# Shaping a minibinder for a sea urchin sulfotransferase domain

The target is a sulfotransferase domain-containing protein from Strongylocentrotus purpuratus.

Target sequence: MHALQPNAKFILMIRNPTKRADSFFWYLHRPGDTDRWHQKATTYIQCFQKCVQDHNLRFCAYAAECPYDLIPDLQVGIYHVYIRDWLKVFPRDNFKVIRLEDWEAEPVTVYRDLLNFLDLRQLSVDEENRILKRRRSNQNQRQHEQTHPETLNALNDFHRPFNVELAKLMGDNKFNYPDYKGSSV

Starting binder: MDFEFFGEFLDVIVVDPKTATVAAIKPESKKVYYYTVDDEEAIEDGDDLSELLRVIVERLKAERE

Structure prediction before any mutation:
């Protein structure tokens, strides 16, 4: 990996960590694995919580102590740990964190803010539309909604304190995902 | 600073404004992609990070006019 220039700008894309984990599971597994998903999620959560009791959060977020089949999974959703470490090395003004949810819902707003962040002149409406209309549809329309509500609740409970810390780190409560209905139990 | 630890866990696009160079780091694929505005190779795949990378590269190409 090349050493970065001191003036480099970083754009981080994140998404709701529960939805990320759920989407990634169904990308790799067959329809009907609903009970297996619950078992894997709860087994991993228990192992990770034990790791944190024995060590600390940062150690566990980077370690591979909790077996998870072939994918690094729930620890990838602990964004604030990794972002905090990046901020120890690079100036905060050189970072922009984009939520996938904002990119999908308000692509024009996100793109214009991104150009400002990169110190680039805004485009004419016609040029902007040309670039943005080439956006691909999300091919993950086959994502299954067969996940048990209790699995979603367990994942939401697991991520909640990390989302709180991310919102504090970013200074914006949208990073807490307060409007996610998957946990409305 | 090496991306070795951090690149495994975050979807990151790096822009060097002086060189108009863009790199994308994708944890699941464990790949780093590098582009310059003079690079004519297509940005592959349809995930959301690659789409964001494409619109940044296209904007940097427009700046060069």
């Amino acid at each position: 990996m090349h050493a970065l220039q001191p003036n480099a700008k970083f754009i981080l894309m994140i998404r709701n960590p529960t939805k990320r984990a759920d989407s990634f599971f169904w990308y790799l597994h067959r329809p009907g694995d609903t009970d297996r998903w619950h078992q894997k999620a709860t087994t991993y959560i228990q192992c990770f919580q034990k790791c944190v009791q024995d060590h600390n959060l940062r150690f566990c977020a980077y370690a591979a102590e909790c077996p998870y089949d072939l994918i690094p999974d729930l620890q990838v959703g602990i964004y604030h740990v990794y972002i905090r470490d990046w901020l120890k090395v690079f100036p905060r003004d050189n970072f922009k964190v984009i939520r996938l949810e904002d990119w999908e819902a308000e692509p024009v707003t996100v793109y214009r803010d991104l150009l400002n962040f990169l110190d680039l002149r805004q485009l004419s409406v016609d040029e902007e539309n040309r670039i943005l209309k080439r956006r691909r549809s999300n091919q993950n329309q086959r994502q299954h909604e067969q996940t048990h509500p209790e699995t979603l609740n367990a994942l939401n409970d697991f991520h909640r304190p990390f989302n709180v810390e991310l919102a504090k780190l970013m200074g914006d409560n949208k990073f807490n995902y307060p409007d996610y209905k998957g946990s409305s139990v | 600073m090496d991306f070795e630890f951090f690149g495994e866990f975050l979807d990151v696009i790096v822009v060097d404004p002086k060189t108009a160079t863009v790199a994308a780091i994708k944890p699941e694929s464990k790949k780093v992609y590098y582009y310059t505005v003079d690079d004519e190779e297509a940005i592959e795949d349809g995930d959301d990070l690659s789409e964001l990378l494409r619109v940044i590269v296209e904007r940097l190409k427009a700046e060069r006019e």

All structures and binding outcomes here are computed predictions, not measurements.

## The two helices and the strand between them

The first candidate is G46→D/R59→A. Binder G46 has no steady target contact, while R59, in the second helix, lies against target L115, L120 and L123 and hydrogen-bonds to the backbone of R121. One would expect this variant to bind more tightly than the starting design, and it becomes the baseline on which further replacements are made.

A59 only grazes the target, and D46 has no steady partner. Removing a positive charge from beside target R121 plausibly outweighs the lost packing, though the two replacements are not tested separately.

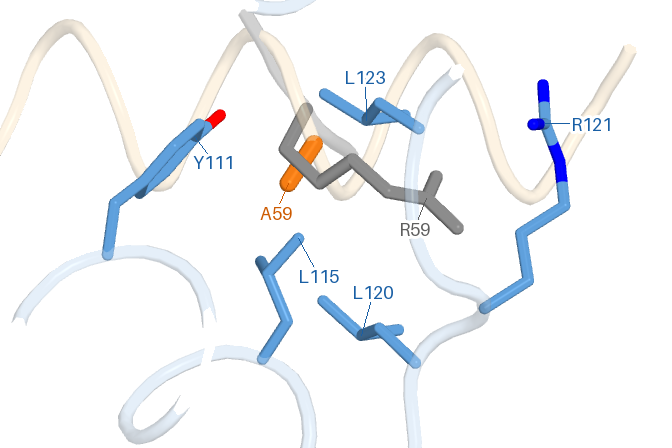
R59→A beside target Y111, L115, L120, R121 and L123, with the old side chain gray, the new one orange and target residues blue. Only one of the repeated predictions is pictured each time, with dashes for its possible hydrogen bonds; the text goes by what most predictions agree on, which may be fewer bonds.

Next comes F6→I/V14→L/V15→I/E58→L. Binder F6, in the first helix, rests on target D85 and W86; V14, V15 and E58 touch target F10, L118 and I131, respectively. The prediction suggests poorer binding, so the baseline stays.

All four new side chains keep those partners, but binder L10 loses target I83 and binder I13 stops packing against target I11. The altered shapes may disturb their neighbors' fit.

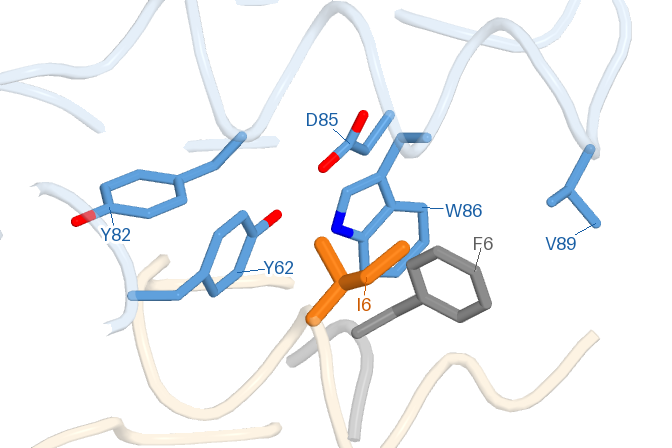
F6→I near target Y82, D85 and W86.

In L10→I/T19→E, binder L10 starts among target L12, Y82, I83 and W86, while T19 has no steady contact. The computed outcome against the baseline is a wash, and neither replacement is kept.

I10 exchanges target Y82 for I14 and Y79, and E19 remains unengaged. This hydrophobic patch appears to accept either isomer.

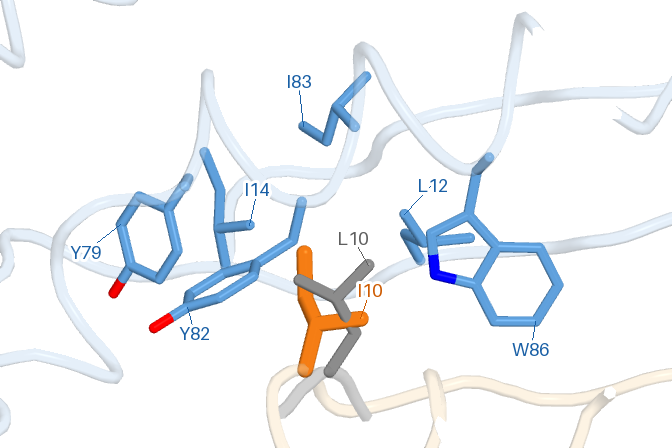
L10→I among target L12, I14, Y79, Y82, I83 and W86.

F9→D/E51→T alters both helices. Binder F9 meets target Y62 and Y82; E51 hydrogen-bonds to target W103 and forms a salt bridge with R135. In the model, this variant may well bind less tightly than the baseline, and it is set aside.

The binder shifts, with D9 against target V76, and T51 keeps its packing but neither polar bond. Those lost bonds could be responsible, as could putting a carboxylate where an aromatic ring met two tyrosines.

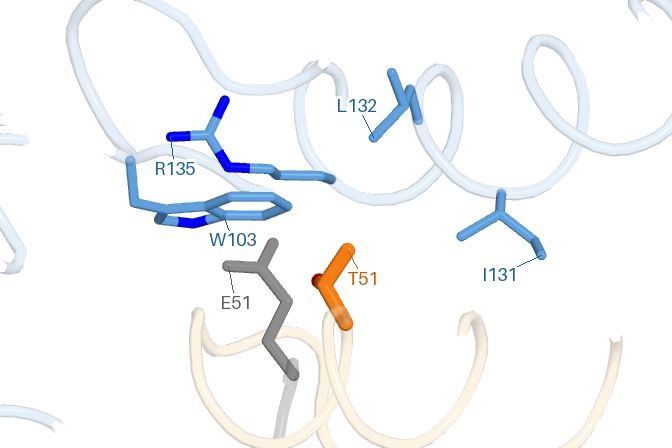
E51→T near target W103 and R135.

The next candidate is I13→Y/V55→K/A62→T/E63→H. Binder I13 pairs with target I11, V55 sits against target W103, Y111 and I131, and A62 and E63 both hydrogen-bond to target R121. One would expect far weaker binding than the baseline's, so it is dropped.

Y13 keeps its backbone bond but loses its packing, while T62 and H63 touch target L123. K55 reaches the backbone of target I131, yet brings a charge into hydrophobic surroundings, where shedding water is probably costly.

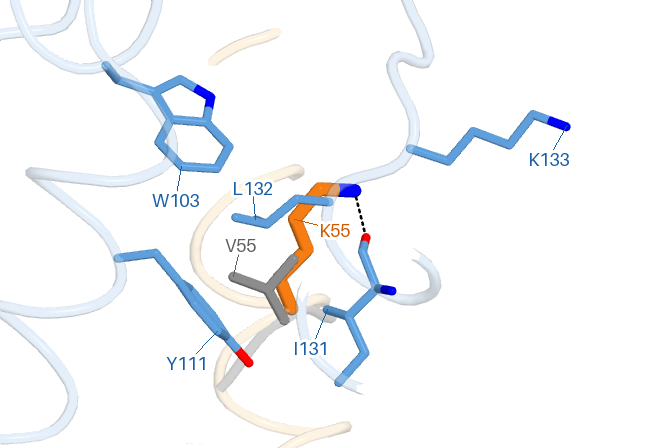
V55→K among target W103, Y111, I131 and L132.

## The helix beside target W103 and nearby loops

In D11→L/E51→D/E58→D, binder D11 begins backbone-paired with target M13, E51 bonds to target W103 and R135, and E58 touches target I131. The calculation suggests much poorer binding, and the baseline stands.

The binder moves, and L11 gives up the pairing to lie on target W86. D51 bonds to the backbone of target R136, and D58 bridges to target R134. Leucine may pull its loop out of register by favoring a hydrophobic neighbor.

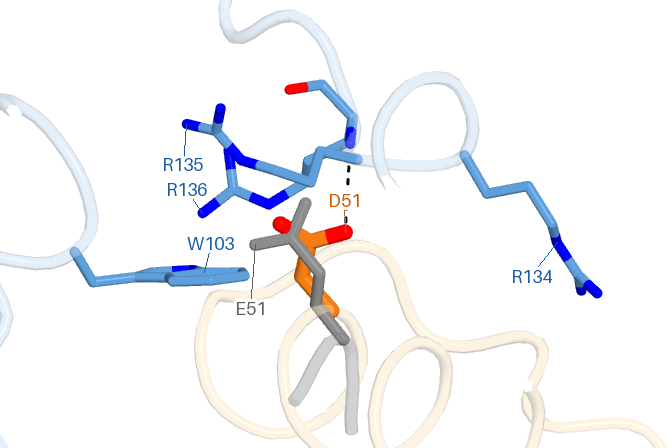
E51→D with target W103, R134, R135 and R136.

D2→S/P27→S/E51→D/A62→L also shortens the glutamate beside target W103 and R135. Binder D2 and P27 lack steady contacts, and A62 offers only a backbone bond to target R121. The predicted outcome is a gain, and all four replacements enter the baseline.

L62 now lies against target L123 and E127, a plausible source of extra buried surface, while S27 brushes target V76. D51 makes the same contacts as in the previous candidate, suggesting that it does not by itself explain that loss.

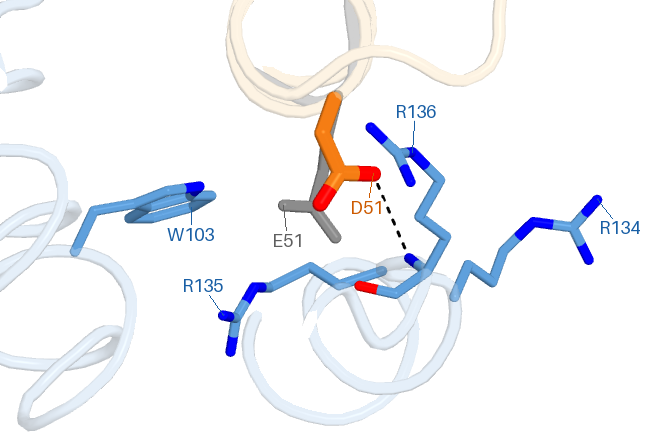
E51→D beside target W103 and R134 through R136.

With D48→Q/D51→W, two acidic side chains are replaced. Binder D48 touches target L100 and bridges to R136, although it sits near the like charge of E104; binder D51 contacts target R135 and R136. As modelled, this variant may well bind less tightly than the baseline, and it is not retained.

Q48 hydrogen-bonds to target W103, and W51 spreads across target W103, P107, L132 and R135. The added packing apparently fails to repay the loss of negative charge near the target's arginines.

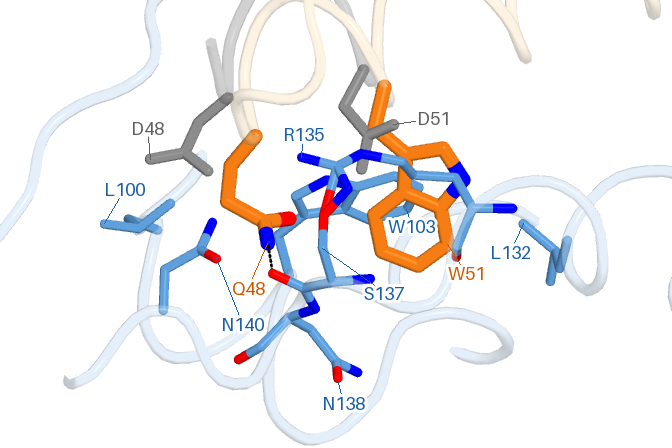
D48→Q/D51→W near target L100, W103, L132 and R135.

Now consider F9→L/S27→H/E28→K/D48→R. Binder F9 touches target Y62 and Y82, S27 grazes target V76, and E28 and D48 form salt bridges with target R20 and R136, respectively. One would expect much weaker binding, leaving the baseline in place.

L9 keeps both tyrosines, H27 bonds to target D73, and R48 bridges to target E104. Both original salt bridges disappear, however, so the charge reversals likely cost more than they return.

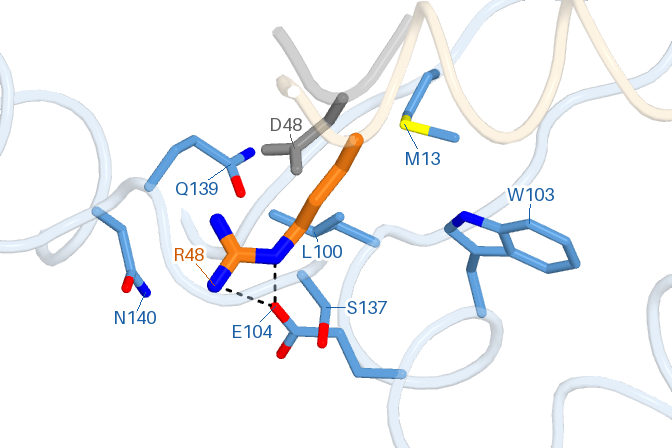
D48→R near target L100, W103 and E104.

## The hydrophobic faces and their edges

In F6→M/D11→Y/V12→M, binder F6 starts on target D85, W86 and V89, D11 pairs with target M13, and V12 meets target F10, L12 and W86. Modelling suggests far poorer binding than the baseline's, and the candidate is discarded.

The binder repositions. Y11 preserves the backbone pairing, but M6 merely skims target V76 and M12 retains only target F10. Flexible methionines may hold the surface around target W86 less well than a ring and a branched side chain.

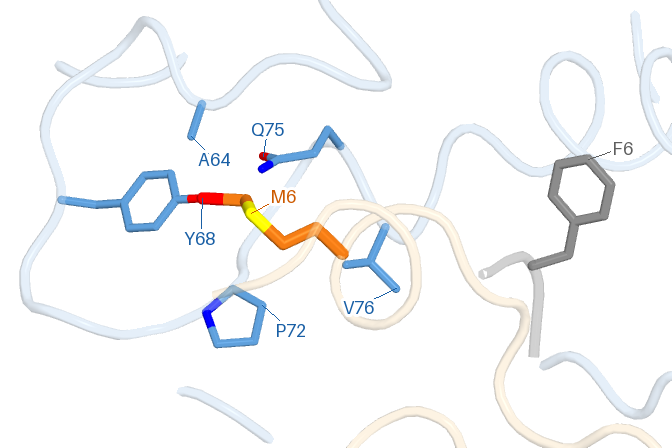
F6→M near target P72, Q75 and V76, with the old binder laid onto the new pose.

I56→W/E63→Q concerns the second helix. Binder I56 fits against target L114 and L118, while E63 touches target L120 and bonds to the backbone of R121. The computed outcome is a large loss, so the baseline holds.

Q63 keeps those contacts, and W56 adds target Y111 and L115. Yet binder I13 loses its packing on target I11, and binder V55 its bond to target Y111. The bulky indole probably wedges the surfaces apart.

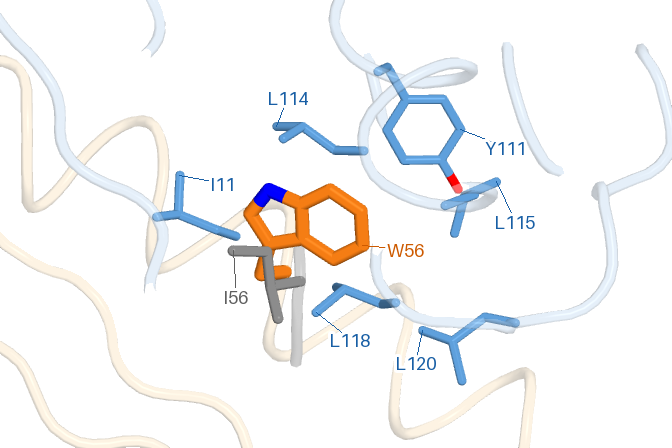
I56→W among target I11, Y111, L114, L115 and L118.

For L10→I/D45→P/V55→A, binder L10 again starts among target L12, Y82, I83 and W86. D45 has no steady partner, and V55 touches target W103, Y111 and I131. By prediction, this variant may well bind more tightly than the baseline, and it takes over that role.

I10 reaches target I14 and Y79 while leaving Y82 and W86. P45 meets target R136, and A55 keeps target W103 and Y111. Because L10→I earlier belonged to a neutral pair, the benefit may come from proline stiffening the loop or alanine letting the helix settle.

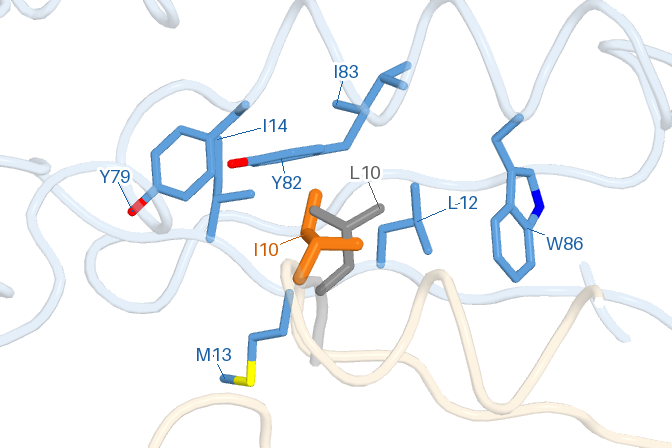
L10→I with target L12, I14, Y79, Y82, I83 and W86.

Next is F3→A/F9→N/D11→L/L49→N. Binder F3 brushes target L4, F9 rests on target Y62 and Y82, and D11 and L49 both contact target M13. One would expect far weaker binding, and the baseline is unchanged.

In the shifted complex, L11 keeps its backbone bond, but N9 leaves the tyrosines, and A3 and N49 have no lasting contacts. Stripping away three hydrophobic side chains is the likely cause.

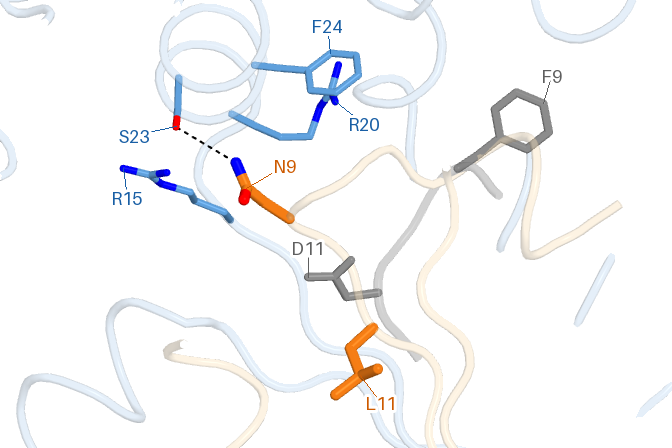
F9→N/D11→L with target R15, R20, S23 and F24, the old binder overlaid on the new pose.

In D47→N/K61→R/L62→A, binder D47 initially grazes target R136, K61 has no steady contact, and L62 covers target L123 and E127. The prediction suggests poorer binding than the baseline's, so none is adopted.

N47 and R61 find no stable partners, and A62 keeps only its backbone bond to target R121. This fits a useful role for leucine at binder position 62, without isolating it.

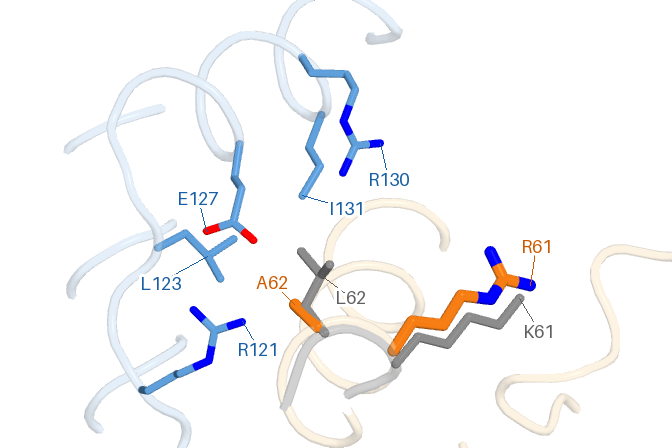
K61→R/L62→A near target R121, L123 and E127.

F3→Y/F9→L/I10→V/I13→E runs from the first helix into the strand. Binder F3 skims target L4, F9 meets target Y62 and Y82, I10 touches target L12, I14, Y79 and I83, and I13 pairs with target I11. The predicted outcome against the baseline is a large loss, and the candidate is dropped.

The binder shifts, with Y3 on target V89 and F90 and the other three positions disengaged. Smaller anchors and a charge facing target I11 plausibly undo the fit together.

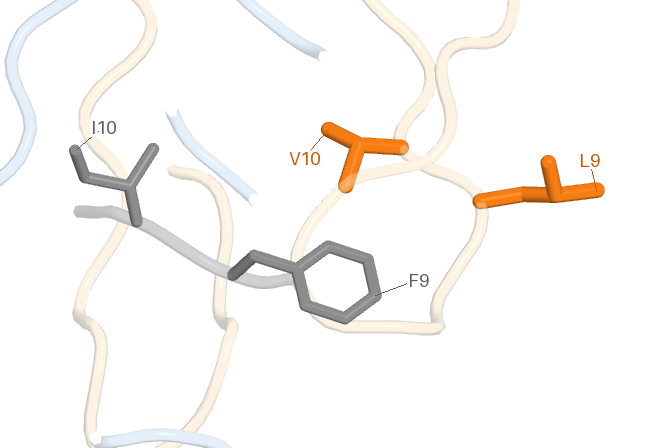
F9→L/I10→V, with the old binder laid onto the new pose.

## The whole interface

The best design carries D2→S/L10→I/P27→S/D45→P/G46→D/E51→D/V55→A/R59→A/A62→L. It is predicted to bind far better than the start, with a confidently modelled interface.

Final binder: MSFEFFGEFIDVIVVDPKTATVAAIKSESKKVYYYTVDDEEAIEPDDDLSDLLRAIVEALKLERE

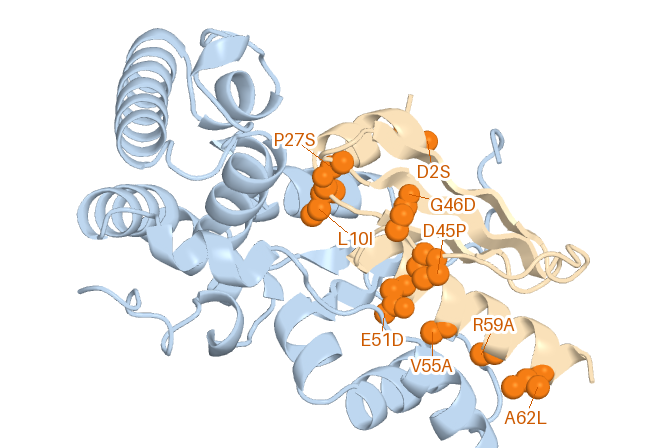
The final complex, with the target pale blue, the binder pale orange and side chains that differ from the start as orange spheres.

Since replacements always come in groups, preferences at single positions remain inferences. The predictions favor a binder whose residues 11, 13 and 15 pair with the backbone of target M13, I11 and K9, with aspartate at 11 and branched hydrophobic side chains from 12 through 15. Alongside, they favor binder F6 on target W86, binder F9 on target Y62 and Y82, and isoleucine or leucine at 10.

In the binder's second helix, they favor alanine at 55 and 59, isoleucine at 56 and leucine at 62. Acidic residues at binder positions 28, 48 and 51 suit the nearby target arginines. The predictions argue against reversing the charges at 28 and 48, placing charge at 9, 13 or 55, and crowding position 56 with a large ring, even when it adds contacts.